# Side-chain swaps in a minibinder against shikimate kinase

The starting design was a 73-residue minibinder that laid two helices against a shikimate kinase from unclassified Candidatus Omnitrophota.

Target: MNRNIILIGFMGAGKTVAANELAKRLKRMVFSTDLLIEQKEGKSIAEIFKVNGEDYFRRQEEAVVADLSKKDNLIIDCGGGVFLNPKNRKSLKKNGLTFYLAASPEVVHQRTRNSRQRPLLNTSDPKKVIKDLLAKREQFYKQADHTIDTDGKTNEQVCNEIEEILSHG

Starting design: QVILFKKLSDRLIEQFKKLAKNNGFELTAKKTGDGTIFTIKDIDNPDWPKQFETLIDIFSPVNGLDIEYKIKR

Structure prediction before any mutation:
Amino acid sequence: MNRNIILIGFMGAGKTVAANELAKRLKRMVFSTDLLIEQKEGKSIAEIFKVNGEDYFRRQEEAVVADLSKKDNLIIDCGGGVFLNPKNRKSLKKNGLTFYLAASPEVVHQRTRNSRQRPLLNTSDPKKVIKDLLAKREQFYKQADHTIDTDGKTNEQVCNEIEEILSHG
Amino acid sequence: QVILFKKLSDRLIEQFKKLAKNNGFELTAKKTGDGTIFTIKDIDNPDWPKQFETLIDIFSPVNGLDIEYKIKR
Repeated sequence: MNRNIILIGFMGAGKTVAANELAKRLKRMVFSTDLLIEQKEGKSIAEIFKVNGEDYFRRQEEAVVADLSKKDNLIIDCGGGVFLNPKNRKSLKKNGLTFYLAASPEVVHQRTRNSRQRPLLNTSDPKKVIKDLLAKREQFYKQADHTIDTDGKTNEQVCNEIEEILSHG
Repeated sequence: QVILFKKLSDRLIEQFKKLAKNNGFELTAKKTGDGTIFTIKDIDNPDWPKQFETLIDIFSPVNGLDIEYKIKR
């Protein structure tokens, strides 16, 4: 079976690291929707939002997803907003198997917080911001074909679980 | 070698090399009068021609290009 393998989830869930490891294991090409959009625009995502707006970014995102969905045998590392759009969900599921890499708000906070020199650690409630955003998005992420719980797991363990699911068809 | 019948700017060449490197292809590039030649280092995968075709097929429409190419083993 040469359906695409599609990784979905919030920032800090480990999608990119898992996508790259799977690509090596399975000898498949890997593409990041966010990176392709940045290459297309010649700007960072933050600059695209500032200069062109979010609606423009979402249209470029939809176009990139459509282009990738026409191919098979890829690993697609989806930006966190991809699965919020029903057109993207339909396109990706048509020729792909979708995996939601789930992480608790506590784990997401921990994984997105590497430096002790940042005053952000003194903000009163960064975990609440993450929790609220995840709560808003979870209904869409859970529409993936499979959910992989990443809390307490290494990238190797996550990739092993994905491969186990792929071997059963 | 991969011969593109399209002259790519230096910016597009570097973008293509980055996309290729993320997928395990280390490339050198040479501009010609008719286009661009990419030379691939140390290929260990017999399926590399199909994979490289996929790379071009993604790169071209993403950048608004229509690239004709020829792959030489």

On the binder's first helix, Arg11 and Gln15 hydrogen-bonded to the backbone of target Gln39, and Asn23 to that of target Val30. The binder's Leu19, Thr54, Leu55 and Ile58 gathered around the target's Met29 and Phe31. On the second helix, Gln51 hydrogen-bonded to the backbone of target Lys27, and Asp57 formed a salt bridge with target Lys71.

All structures and outcomes here were computed, and none was tested by experiment. Each variant was built on and compared with the best design so far, called the reference.

## P61L

P61L gave a better predicted binder and became the reference. Proline, in the second helix, had touched target Asp67, and leucine reached Lys70 as well. Its longer nonpolar side chain and greater ease in a helix may both have helped.

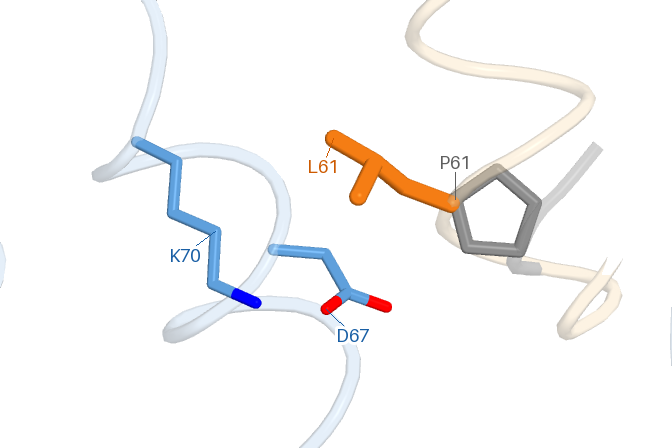
P61L beside target Asp67 and Lys70, with the old side chain gray, the new one orange and target residues blue. Dashes in these pictures mark polar contacts in a single prediction; a bond that most other predictions lack is treated as absent in the text.

## L19M/Q51D/I58A

The predicted effect of L19M/Q51D/I58A was strongly negative, and no reliable pose emerged. In the reference, Leu19 had rested on target Leu36 and Gln39, Gln51 on Met29, and Ile58 on Phe31, Leu68 and Lys71. Alanine probably left a hollow, but the swaps could not be judged separately.

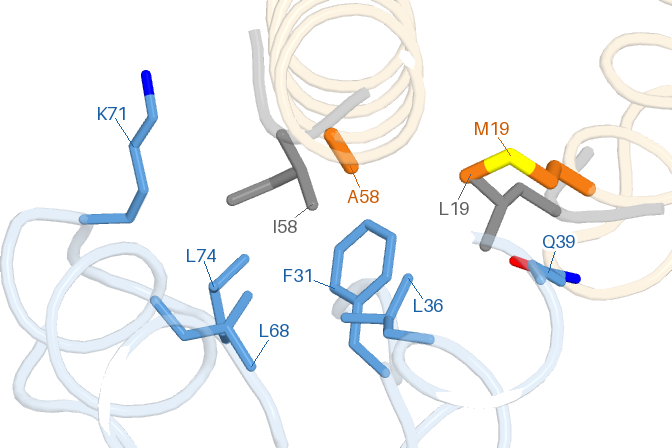
L19M and I58A among target Phe31, Leu36, Gln39 and Leu68.

## N22K

N22K left the score essentially unchanged and was not kept. Asparagine, on the first helix, had only grazed the target, whereas lysine hydrogen-bonded to target Asn20 and lay against Val30 and Leu35. The binder's Leu61 meanwhile lost touch with target Lys70.

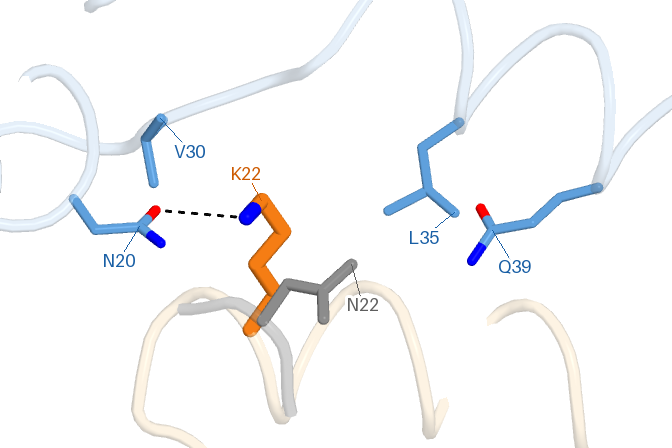
N22K near target Asn20, Val30 and Leu35.

## N23P

N23P was inferior by the score. Proline retained the contact with target Met29 but lost asparagine's hydrogen bond to the Val30 backbone. It cannot donate such a bond, and it may also have strained the first helix.

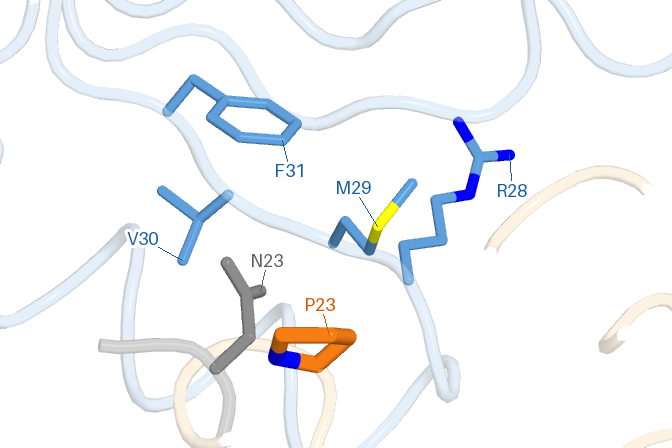
N23P beside target Met29, Val30 and Phe31.

## I58T

I58T made a poorer predicted binder. Threonine still met target Phe31 but no longer Leu68 or Lys71, and the neighboring Asp57 lost its salt bridge to Lys71. A hydroxyl group was probably ill suited to this largely nonpolar spot.

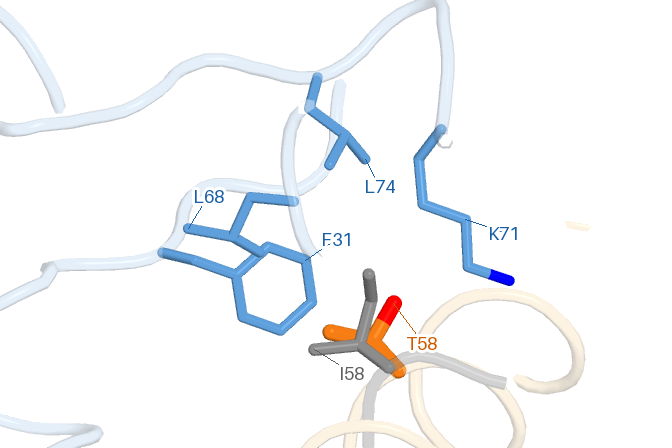
I58T facing target Phe31, Leu68 and Lys71.

## N23K

For N23K the predicted effect was negative. Lysine preserved the hydrogen bond to target Val30 and added Phe31 to the Met29 contact, although the binder's Ile58 and Leu61 slipped from target Lys71 and Lys70. The bond alone was evidently insufficient, and asparagine's compact, neutral shape may have mattered too.

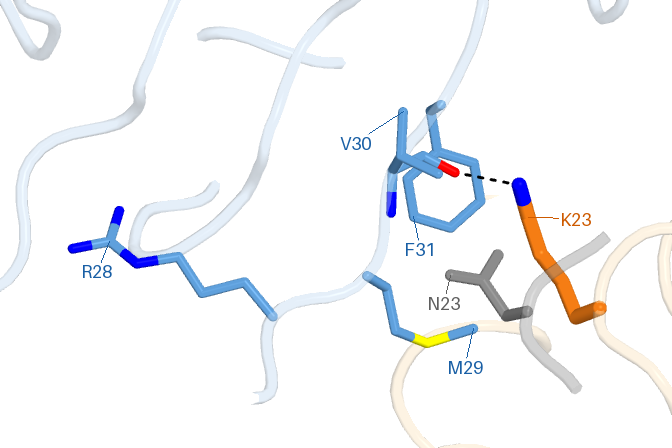
N23K beside target Met29, Val30 and Phe31.

## K18M/L19I/L55H

K18M/L19I/L55H was far inferior by the score and could not be placed with confidence. Lys18 had touched target Gln39, Leu19 both Leu36 and Gln39, and Leu55 both Met29 and Phe31. A polar histidine against that last, hydrophobic pair was a plausible cause, though it was not tested alone.

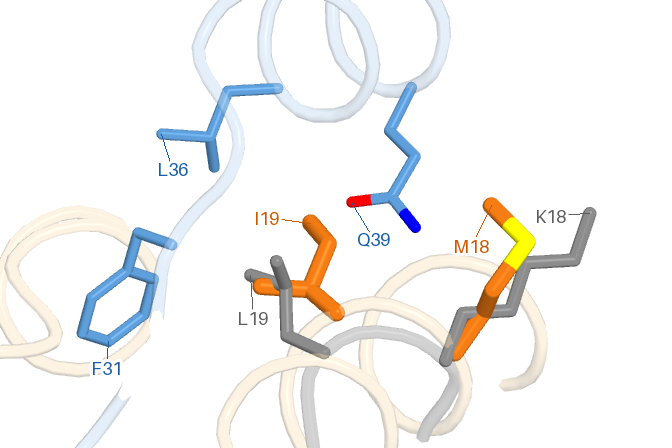
L19I and K18M laid onto the reference pose near target Phe31, Leu36 and Gln39.

## Q51V

Q51V yielded a poorer predicted binder. Valine touched target Met29 just as glutamine had, so the contacts did not explain the decline.

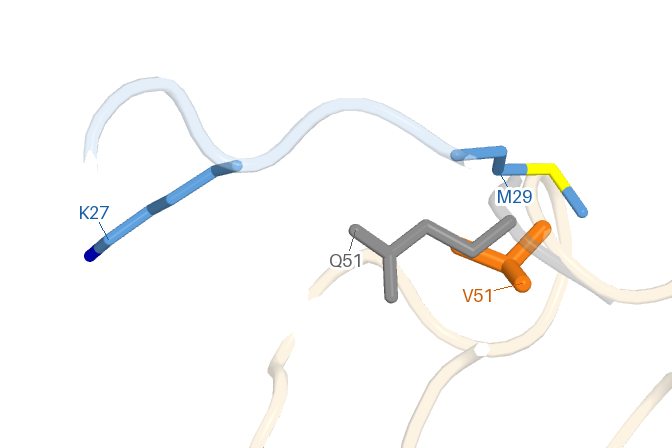
Q51V near target Lys27 and Met29.

## Q51H/T54V

Q51H/T54V was superior by the score and became the reference. Histidine kept glutamine's contact with target Met29, leaned on Lys27 and hydrogen-bonded to its backbone. Valine, with a methyl in place of threonine's hydroxyl, extended its contact from Met29 to Phe31. Both swaps suited their surroundings chemically, and neither could be credited alone.

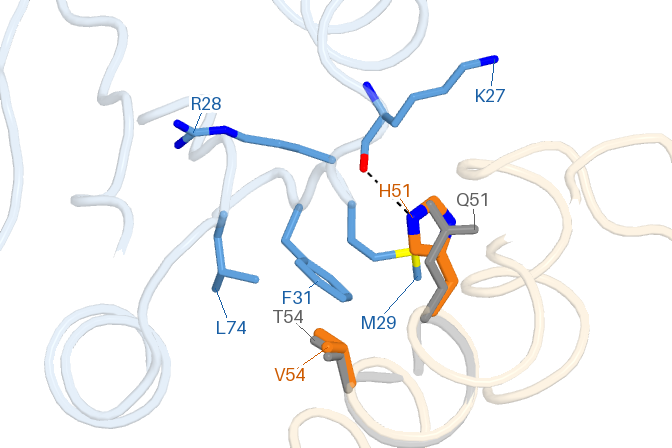
T54V and Q51H alongside target Lys27, Met29 and Phe31.

## D47F/H51N/L61K

The predicted effect of D47F/H51N/L61K was negative. Phenylalanine, in a binder loop, settled on target Lys27, which aspartate had only brushed. Asparagine at 51 held Met29 but gave up histidine's packing and hydrogen bond at Lys27, while lysine at 61 touched Asp67 as leucine had. Losing histidine's hold may have contributed.

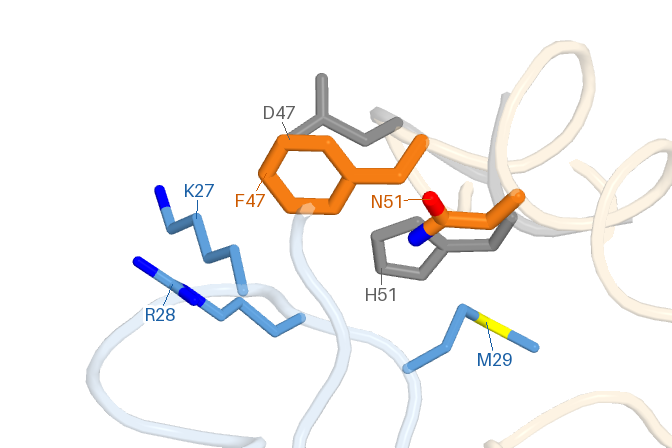
H51N and D47F near target Lys27, Arg28 and Met29.

## L55I

L55I proved inferior by the score. Leucine had spanned target Met29 and Phe31, but isoleucine met only Met29, and the binder's His51 lost its hydrogen bond to Lys27. Since these side chains are isomers, shape was the likely difference.

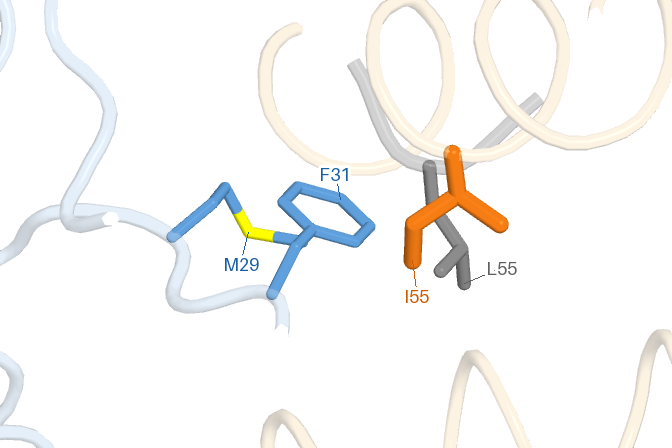
L55I against target Met29 and Phe31.

## L55F

L55F produced a much poorer predicted binder. The ring touched target Phe31 but not Met29, and the binder's Val54 lost its own contact with Phe31. Phenylalanine was probably too bulky to share the space.

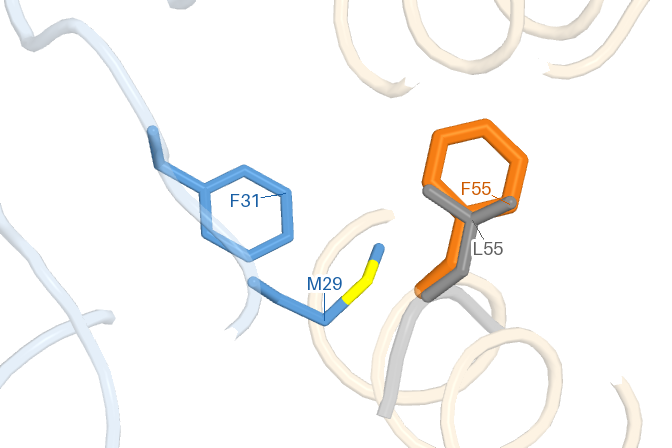
L55F against target Met29 and Phe31.

## L19Y/V54L

L19Y/V54L had a negative predicted effect. Tyrosine moved to target Phe31, leaving leucine's partners Leu36 and Gln39, while the larger side chain at 54 added Leu74 to Met29 and Phe31. The binder's Arg11 and Asn23 lost their hydrogen bonds to the backbone of target Lys40 and Val30, suggesting that the extra bulk had shifted the first helix.

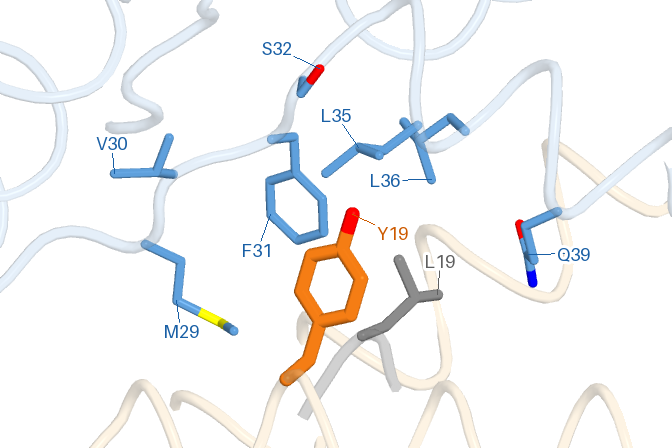
L19Y among target Phe31, Leu36 and Gln39.

## Q1M/K18V/I58V

Q1M/K18V/I58V was a better predicted binder and took over as the reference. Position 1 made no steady target contact before or after. Val18 packed against target Leu35 and Gln39, where lysine had by then only skimmed Gln39. Val58 kept Phe31 but lost Leu68 and Lys71, as threonine had, although it remained nonpolar. The new packing at 18 may have offset that loss, but no swap was isolated.

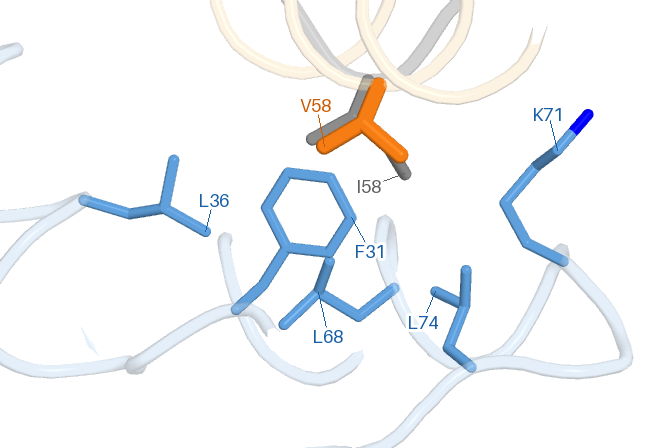
I58V facing target Phe31, Leu68 and Lys71.

## D47I/L61F/V62P

D47I/L61F/V62P was much inferior by the score, with no dependable pose. Asp47 had been at the fringe of target Lys27, Leu61 against Asp67, Lys70 and Lys71, and Val62 against Asp67. A ring and a proline side by side may have distorted this end of the second helix.

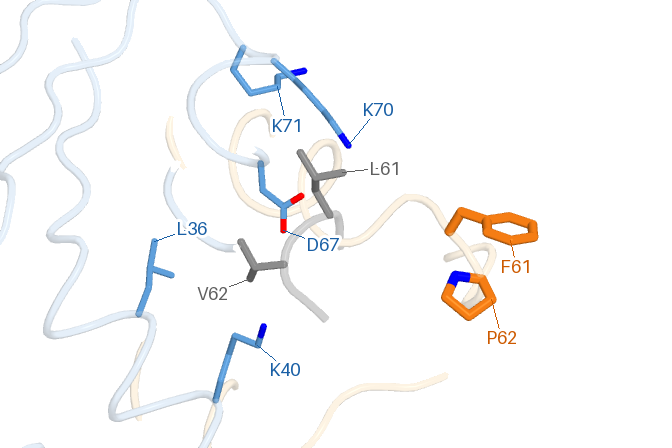
L61F and V62P laid onto the reference pose near target Asp67, Lys70 and Lys71.

## L55Y

With L55Y the predicted effect was strongly negative, and the binder's position became uncertain. Tyrosine brought both a ring and a hydroxyl to the spot where leucine had bridged target Met29 and Phe31. As with phenylalanine, crowding was a reasonable inference.

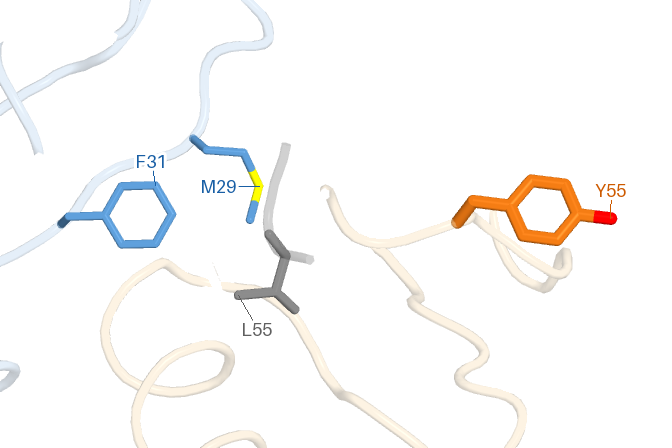
L55Y laid onto the reference pose beside target Met29 and Phe31.

## Q15F

Q15F was superior by the score and became the reference. Glutamine had touched only target Gln39, whereas phenylalanine covered Leu36, Gln39 and Lys40. The ring probably gained by burying leucine and the nonpolar stems of the other two side chains, even though the binder's Leu19 lost contact with target Leu35.

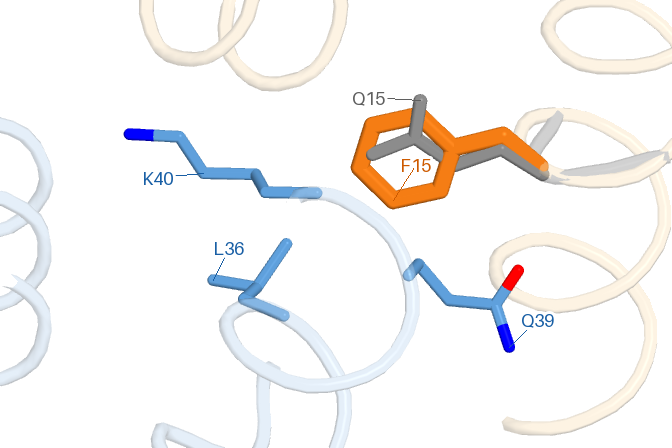
Q15F against target Leu36, Gln39 and Lys40.

## N22K

On this reference, N22K again had a neutral predicted effect and was not retained. Asparagine now rested on target Leu35, and lysine added Val30 and a hydrogen bond to Asn20. The cost of ordering a flexible side chain may have cancelled the gain.

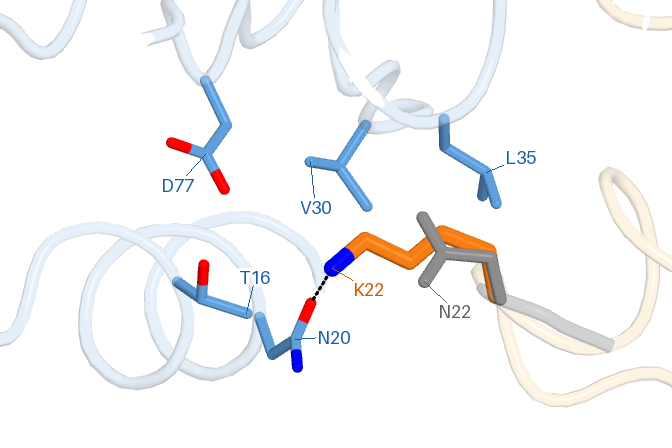
N22K near target Asn20, Val30 and Leu35.

## The final design

The best design carried Q1M/Q15F/K18V/Q51H/T54V/I58V/P61L. It was a far better predicted binder than the start, and its interface was modelled with confidence.

Final design: MVILFKKLSDRLIEFFKVLAKNNGFELTAKKTGDGTIFTIKDIDNPDWPKHFEVLIDVFSLVNGLDIEYKIKR

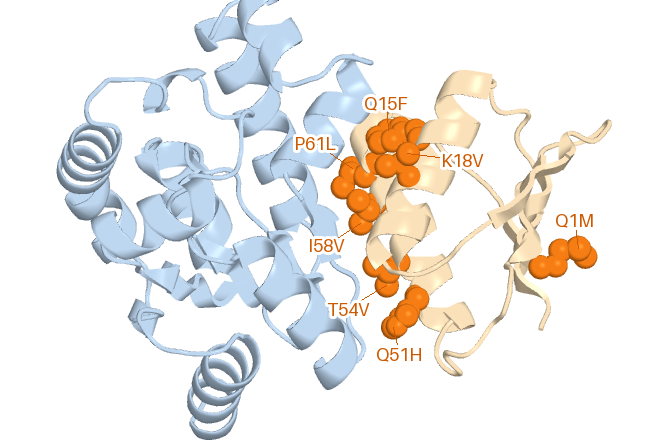
The final complex, with the target pale blue, the binder pale orange and side chains that differ from the start as orange spheres.

## What the target wants

The predictions favor a close aliphatic fit over target Met29 and Phe31, supplied by the binder's Val54, Leu55 and Val58. Position 55 was especially demanding, and leucine outperformed both its isomer and the aromatic residues. Position 58 accommodated isoleucine or, alongside other swaps, valine.

Along the target helix from Leu35 to Lys40, they favor an aromatic ring at binder position 15, with Val18 and Leu19 beside it, although the evidence for those two came only from combined swaps. Leucine at 61 suited the target's Asp67 and Lys70. Polar residues belonged around this core, with Arg11 and Asn23 bonding to the target backbone and His51 and Asp47 meeting target Lys27.

They argue against rings or altered branching at 55, threonine at 58, proline or lysine at 23, and valine at 51. Extra contacts were no guarantee of progress, as lysine at 22 showed.